# Side-chain choices in a minibinder for an FCP1 homology domain

The target is an FCP1 homology domain-containing protein from Gemmataceae, and the binder is a 66-residue miniprotein.

Target sequence: MPLRVLALDLERTLISDANSVAPRPGLVKFLAFCHDRFERVVLFTTVEEADAQSALDQLVDRGQVPAELLAPLKCVTWTGEYKDLGFIADAVPEDVLLVDDDGGWVRPGQRDQWVAIAPWDGGPDRELLRVQQVLLERLGVSPI

Starting binder sequence: MYIKPTENSLNGDGVKVLSYVDEEKGIRAEAYLSKDGKRIAIRYEGPEEDYWRVIKRMRRRVRRLR

The site on the target consists mostly of loops. It offers acidic side chains such as Glu11 and Glu48, the aromatic rings of Trp78 and Trp105, and exposed backbone groups that can form hydrogen bonds. The starting binder meets it mainly through a helix rich in positive charge.

Each round makes a replacement in the baseline, meaning the best design so far. All structures and outcomes here are model predictions, and experiments might show something different.

## 1. Arginine 60 to glutamine

The short version for arginine 60 to glutamine: predicted binding is worse. The binder's Arg60 rests against the target's Thr46 and Trp78, whereas the variant cannot be placed reliably on the target. In this starting arrangement, the shorter side chain may offer too little surface. Arg60 stays.

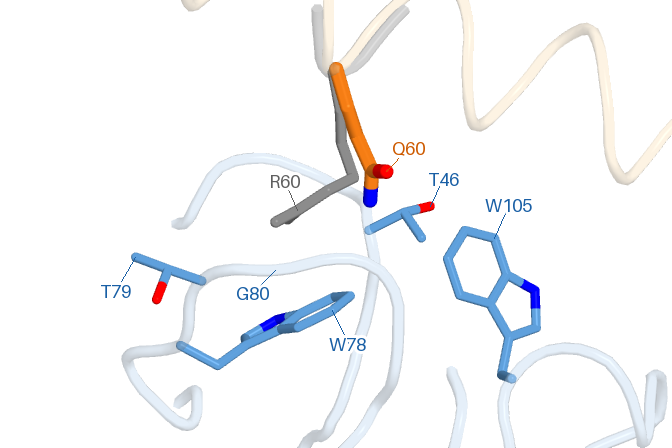
Arginine 60 (gray) to glutamine (orange), overlaid on the baseline pose, with target Thr46, Trp78 and Trp105 in blue. Only one of the repeated predictions is pictured each time, with dashes for its possible hydrogen bonds; only those that persist from model to model count as bonds in the text.

## 2. Tryptophan 52 to glutamine

Binding-wise, the tryptophan 52 to glutamine variant is predicted to be impaired. The binder's Trp52 lies against the target's Arg12, and with glutamine no dependable complex emerges. A broad aromatic ring is a good partner for arginine, and a small amide probably cannot stand in for it.

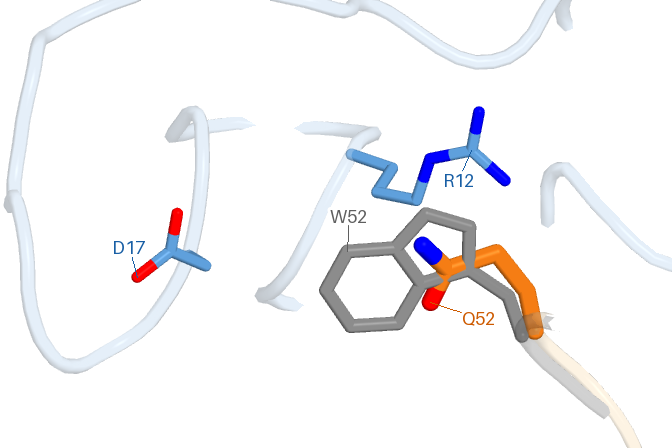
Tryptophan 52 to glutamine, overlaid on the baseline pose beside target Arg12 and Asp17.

## 3. Lysine 56 to isoleucine

With lysine 56 changed to isoleucine, modelled affinity goes down. The binder's Lys56 reaches across the target's Thr46 and Trp105, while the variant's position is uncertain. Isoleucine is shorter, branched and uncharged, so the cost could lie in reach, in charge or in both.

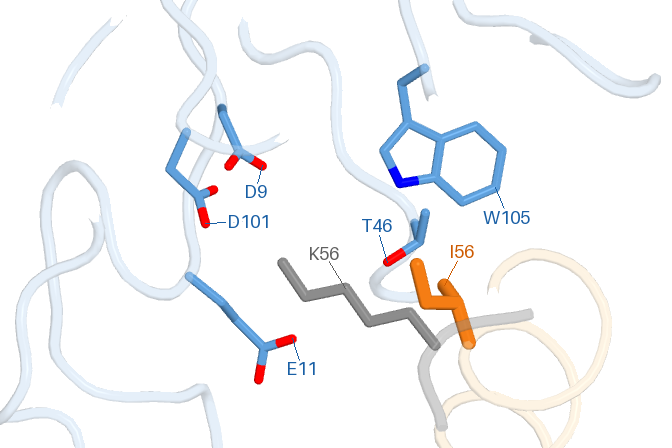
Lysine 56 to isoleucine, with target Asp9, Thr46, Asp101 and Trp105.

## 4. Arginine 57 to leucine

In the arginine 57 to leucine variant, computed recognition of the target is poorer than in the baseline. The binder's Arg57 hydrogen-bonds to the backbone of the target's Glu81 and Gly104, forms a salt bridge with Glu81 and leans on Trp105. A leucine side chain cannot make those polar links, which may explain why the variant finds no convincing fit.

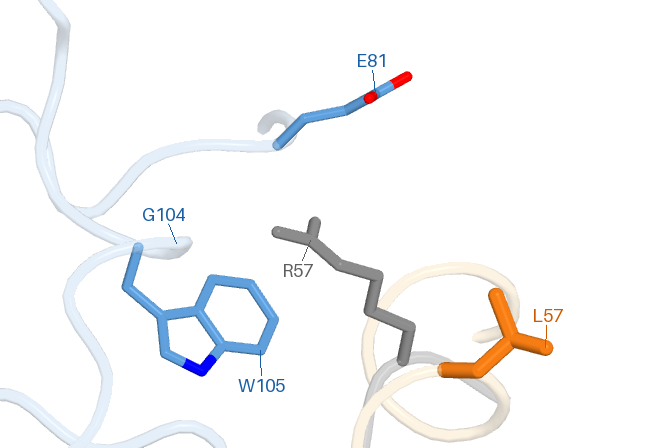
Arginine 57 to leucine, with target Glu81, Gly104 and Trp105.

## 5. Arginine 60 to valine

Next is arginine 60 to valine, and the result is expected to be a looser binder than the baseline. Arginine's packing against the target's Thr46 and Trp78 gives way to an ill-defined complex. Valine is short and sits poorly in helices, and either property could contribute.

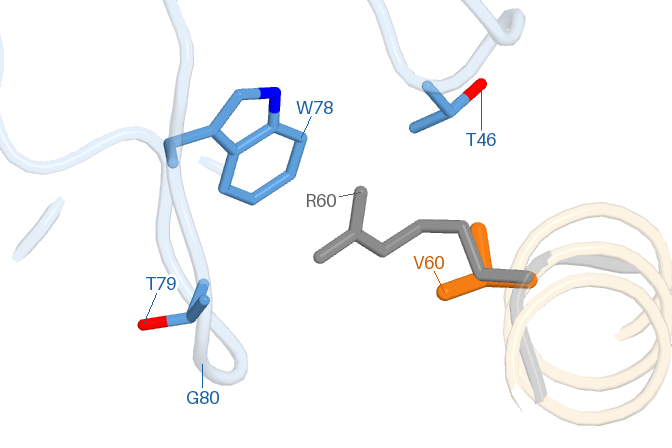
Arginine 60 to valine, overlaid on the baseline pose near target Thr46 and Trp78.

## 6. Tryptophan 52 to tyrosine

The complex with the tryptophan 52 to tyrosine variant is modelled as less tight than the baseline complex. Tryptophan covers the target's Arg12, but tyrosine yields no trustworthy arrangement. Being aromatic is apparently not enough, and the size or shape of the indole ring may matter. The starting design remains the baseline.

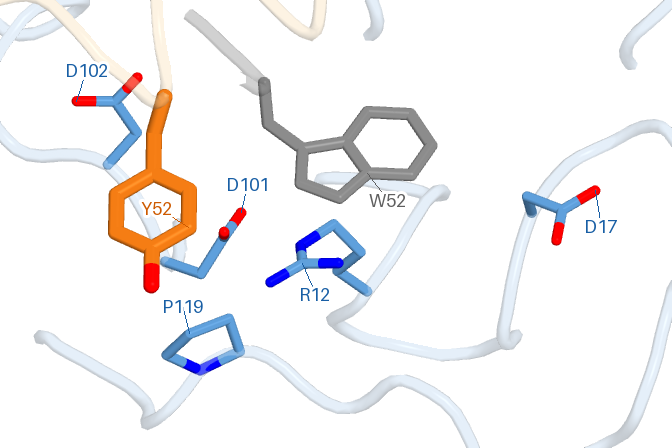
Tryptophan 52 to tyrosine, with target Arg12, Asp17 and Asp101.

## 7. Arginine 64 to asparagine

In short, arginine 64 to asparagine gives better predicted binding. The binder's Arg64 has no lasting contact with the target, and Asn64 only grazes the target's Thr79, Gly80 and Glu81. However, the whole binder shifts. Its Trp52 now also meets the target's Glu11 and Asp17, and its Lys56 gains a salt bridge to Asp9, while its Arg63 loses one to Asp51.

A smaller, neutral residue may let the helix settle more favorably, so that the benefit appears at other positions. Asn64 is carried forward.

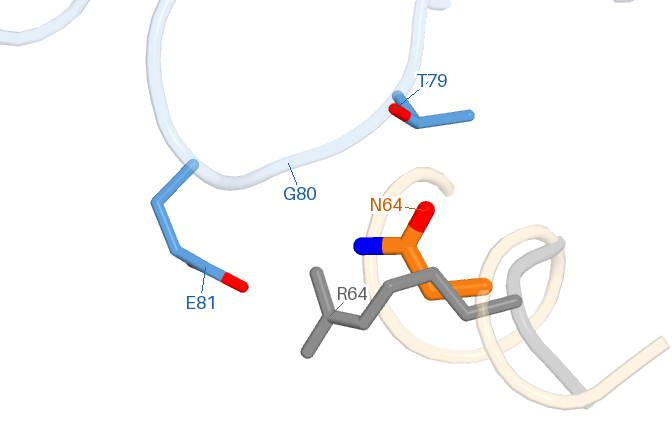
Arginine 64 to asparagine, with the earlier binder overlaid on the new pose beside target Thr79, Gly80 and Glu81.

## 8. Arginine 59 to methionine

In binding terms, the arginine 59 to methionine variant is predicted to be severely impaired. The binder's Arg59 forms a salt bridge with the target's Glu11, and it both touches and hydrogen-bonds to Thr46. The variant has no reliable placement. Methionine keeps much of the length, which suggests that the charged, hydrogen-bonding tip is what matters.

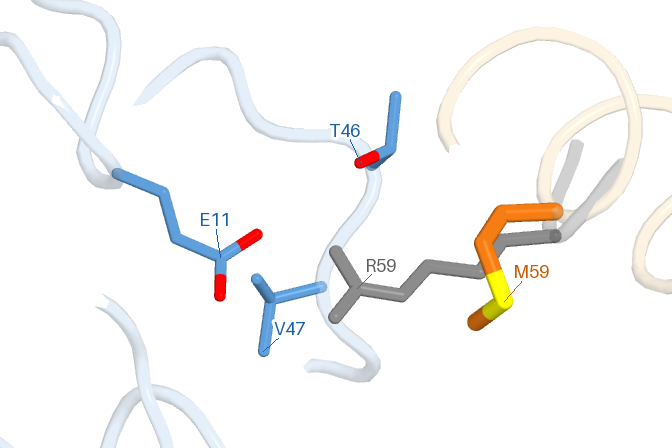
Arginine 59 to methionine, overlaid on the baseline pose with target Glu11, Thr46 and Val47.

## 9. Arginine 60 to glutamine alongside Asn64

With arginine 60 changed to glutamine in the current baseline, computed affinity goes up. Like the arginine, Gln60 lies against the target's Trp78 and Trp105, but it hydrogen-bonds to the backbone of Gly80 instead of Trp78. The binder's Arg63 also gains a hydrogen bond to the backbone of the target's Thr45, and its Asn64 closes against Gly80.

This same replacement fares worse in round 1. The two backgrounds differ only at position 64, so the shifted pose plausibly brings suitable partners within glutamine's reach. Gln60 joins the baseline.

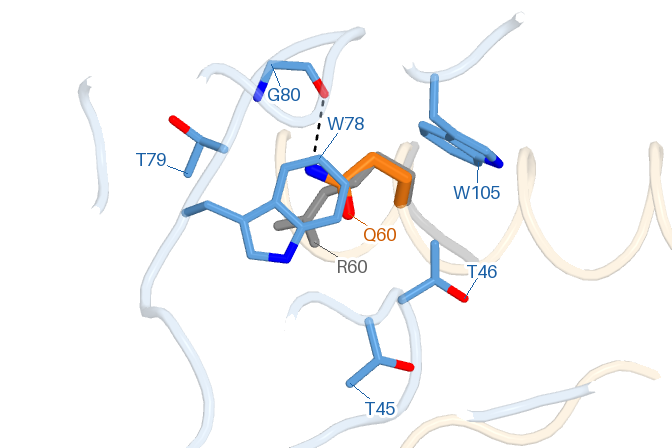
Arginine 60 to glutamine, with target Thr45, Trp78, Gly80 and Trp105.

## 10. Tryptophan 52 to arginine

In the tryptophan 52 to arginine variant, predicted recognition is far poorer than in the baseline. Trp52 by now spans the target's Glu11, Arg12 and Asp17, and the variant fails to dock convincingly. Although the acidic neighbors might seem to invite arginine, it lacks the broad ring and may be repelled by Arg12.

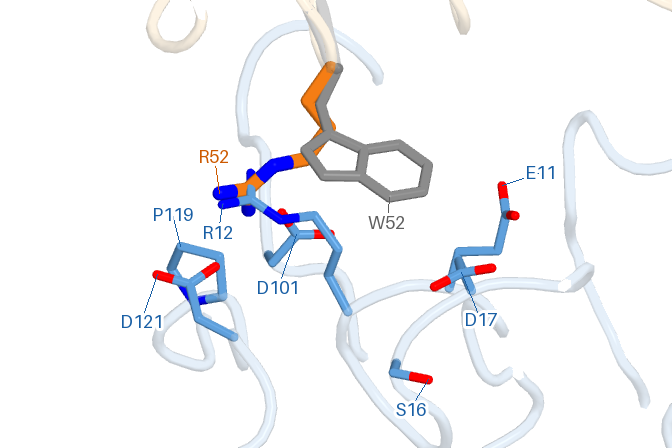
Tryptophan 52 to arginine, overlaid on the baseline pose among target Glu11, Arg12 and Asp17.

## 11. Asparagine 64 to glutamine

Here the replacement is asparagine 64 to glutamine, and the binder is expected to hold about as tightly as the baseline. Both amides sit against the target's Gly80 and hydrogen-bond to its backbone. Glutamine loses the hydrogen bond to Glu81, apparently at little cost. Asn64 stays.

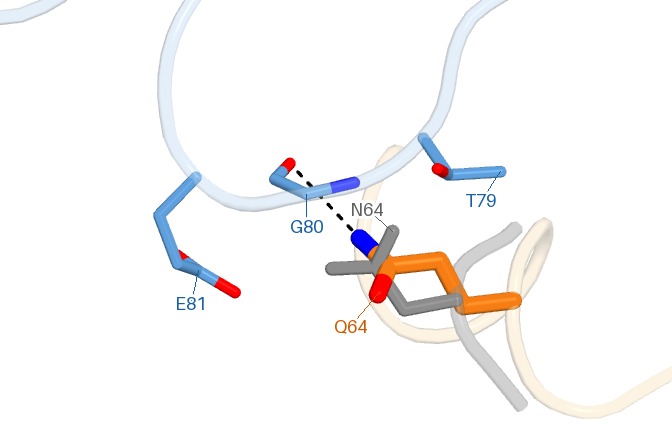
Asparagine 64 to glutamine, with target Thr79, Gly80 and Glu81.

## 12. Arginine 61 to glutamate

The complex with the arginine 61 to glutamate variant is modelled as tighter than the baseline complex. The binder's Arg61, which starts out in a salt bridge with the target's Glu81, now only brushes it, and Glu61 makes no persistent contact. Elsewhere, the binder's Arg39 comes to rest on the target's Asp51, while its Asn64 loses the hydrogen bond to Glu81.

These contacts do not clearly explain the gain. One possibility is that glutamate eases repulsion within the binder's strongly positive helix. Glu61 is carried forward.

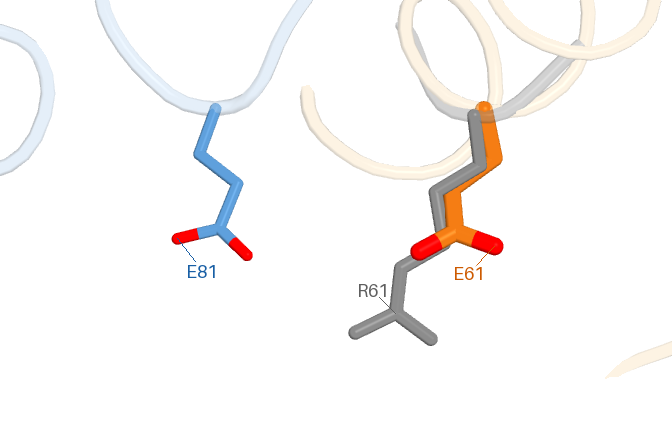
Arginine 61 to glutamate, with target Glu81.

## 13. Arginine 59 to glutamine

The short version for arginine 59 to glutamine: predicted binding is much worse. The binder's Arg59 pairs with the target's Glu11, hydrogen-bonds to Thr46 and lies along Thr46 and Val47. With glutamine, the binding mode is unresolved. Taken with round 8, this suggests that neither polarity nor length alone replaces a long, positive side chain.

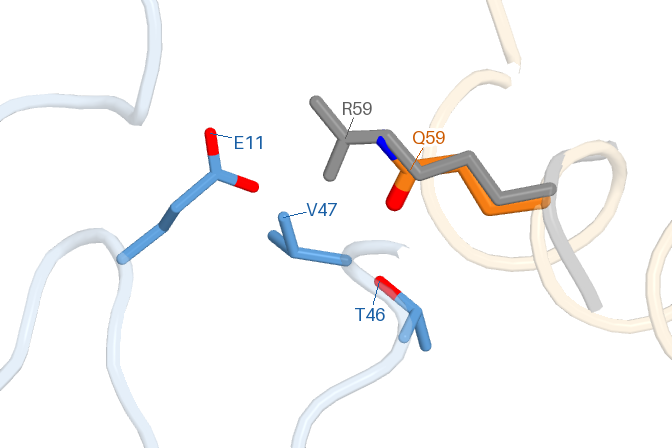
Arginine 59 to glutamine, overlaid on the baseline pose with target Glu11, Thr46 and Val47.

## 14. Arginine 57 to isoleucine

Binding-wise, the arginine 57 to isoleucine variant is computed to be greatly impaired. The binder's Arg57 hydrogen-bonds to the backbone of the target's Glu81 and Gly104 and rests on Trp105. Ile57 keeps no stable contact, and the binder's Asn64 loses its packing against the target's Gly80. As with leucine, a short hydrocarbon seems unable to bridge these loops.

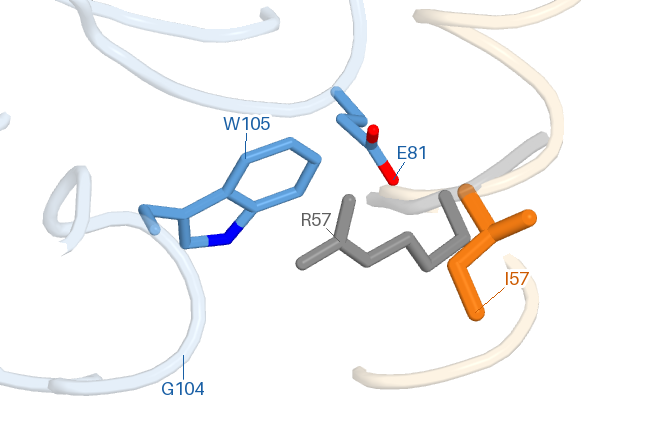
Arginine 57 to isoleucine, with target Glu81, Gly104 and Trp105.

## 15. Glutamine 60 to methionine

With glutamine 60 changed to methionine, predicted affinity rises. Met60 gives up the hydrogen bond to the target's Gly80, but keeps contact with Trp78 and Trp105 and adds Thr46 and Thr79. A flexible, nonpolar chain probably suits this tryptophan-lined surface.

Other contacts move too. The binder's Arg39 gains a hydrogen bond to the target's Ser54, and its Arg63 exchanges packing against Trp78 for a hydrogen bond to that residue's backbone and contact with Thr79. The binder's Lys56 loses its salt bridge to Asp9, and its Asn64 no longer presses on Gly80. Met60 enters the baseline.

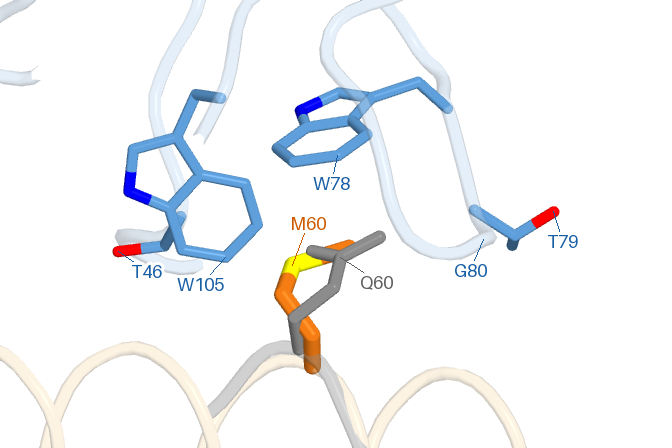
Glutamine 60 to methionine, with target Thr46, Trp78, Thr79 and Trp105.

## 16. Tryptophan 52 to aspartate

In the tryptophan 52 to aspartate variant, modelled recognition is far poorer than in the baseline. Tryptophan covers the target's Glu11, Arg12 and Asp17, whereas the variant has no credible position. Aspartate removes most of that surface and probably adds repulsion from the nearby acids. Trp52 stays.

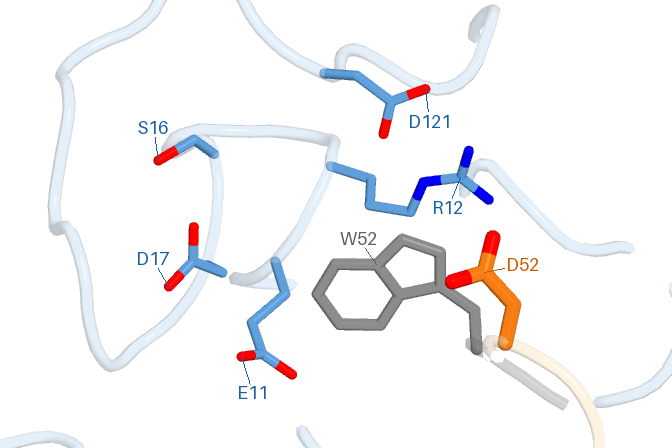
Tryptophan 52 to aspartate, overlaid on the baseline pose among target Glu11, Arg12 and Asp17.

## What this target wants from a binder

The best design is that of round 15, combining Met60, Glu61 and Asn64. It is predicted to bind far better than the start, and its interface is modelled with confidence.

Final binder sequence: MYIKPTENSLNGDGVKVLSYVDEEKGIRAEAYLSKDGKRIAIRYEGPEEDYWRVIKRMRMEVRNLR

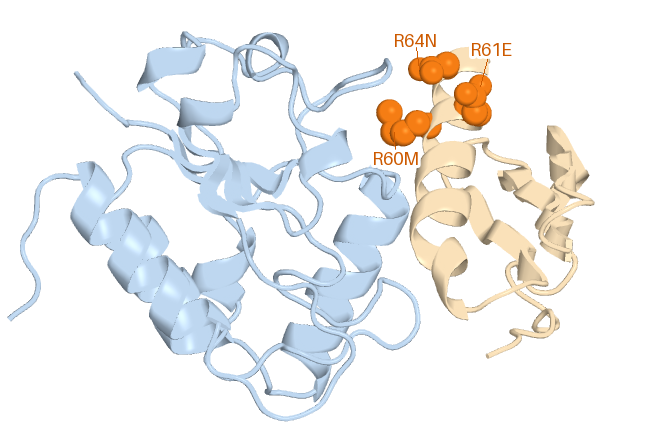
The final complex, with the target pale blue, the binder pale orange and side chains that differ from the start as orange spheres.

The predictions favor tryptophan at binder position 52, over the target's Glu11, Arg12 and Asp17, and methionine at 60, against Thr46, Trp78, Thr79 and Trp105. Around these they favor long, positive side chains with definite partners: binder Lys56 with target Asp101, Arg59 with Glu11, and Arg63 with Glu48. The binder's Arg39 and Ile40 extend the interface to the target's Asp51, and its Arg66 also pairs with Glu48, although these positions, like 63, are never varied. Arginine is also preferred at 57, even though it is not among the final design's steady contacts.

Positive charge is not favored everywhere. A neutral amide does better at binder position 64, where it hydrogen-bonds to the backbone of the target's Gly80, and glutamate does better at 61 without a steady target contact. The predictions argue against giving up the indole at 52, placing branched hydrocarbons at 56 or 57, and removing the charge at 59. Valine at 60 also fares poorly, but it is tried only in the starting design, and glutamine shows that a result at that position can depend on the rest of the helix.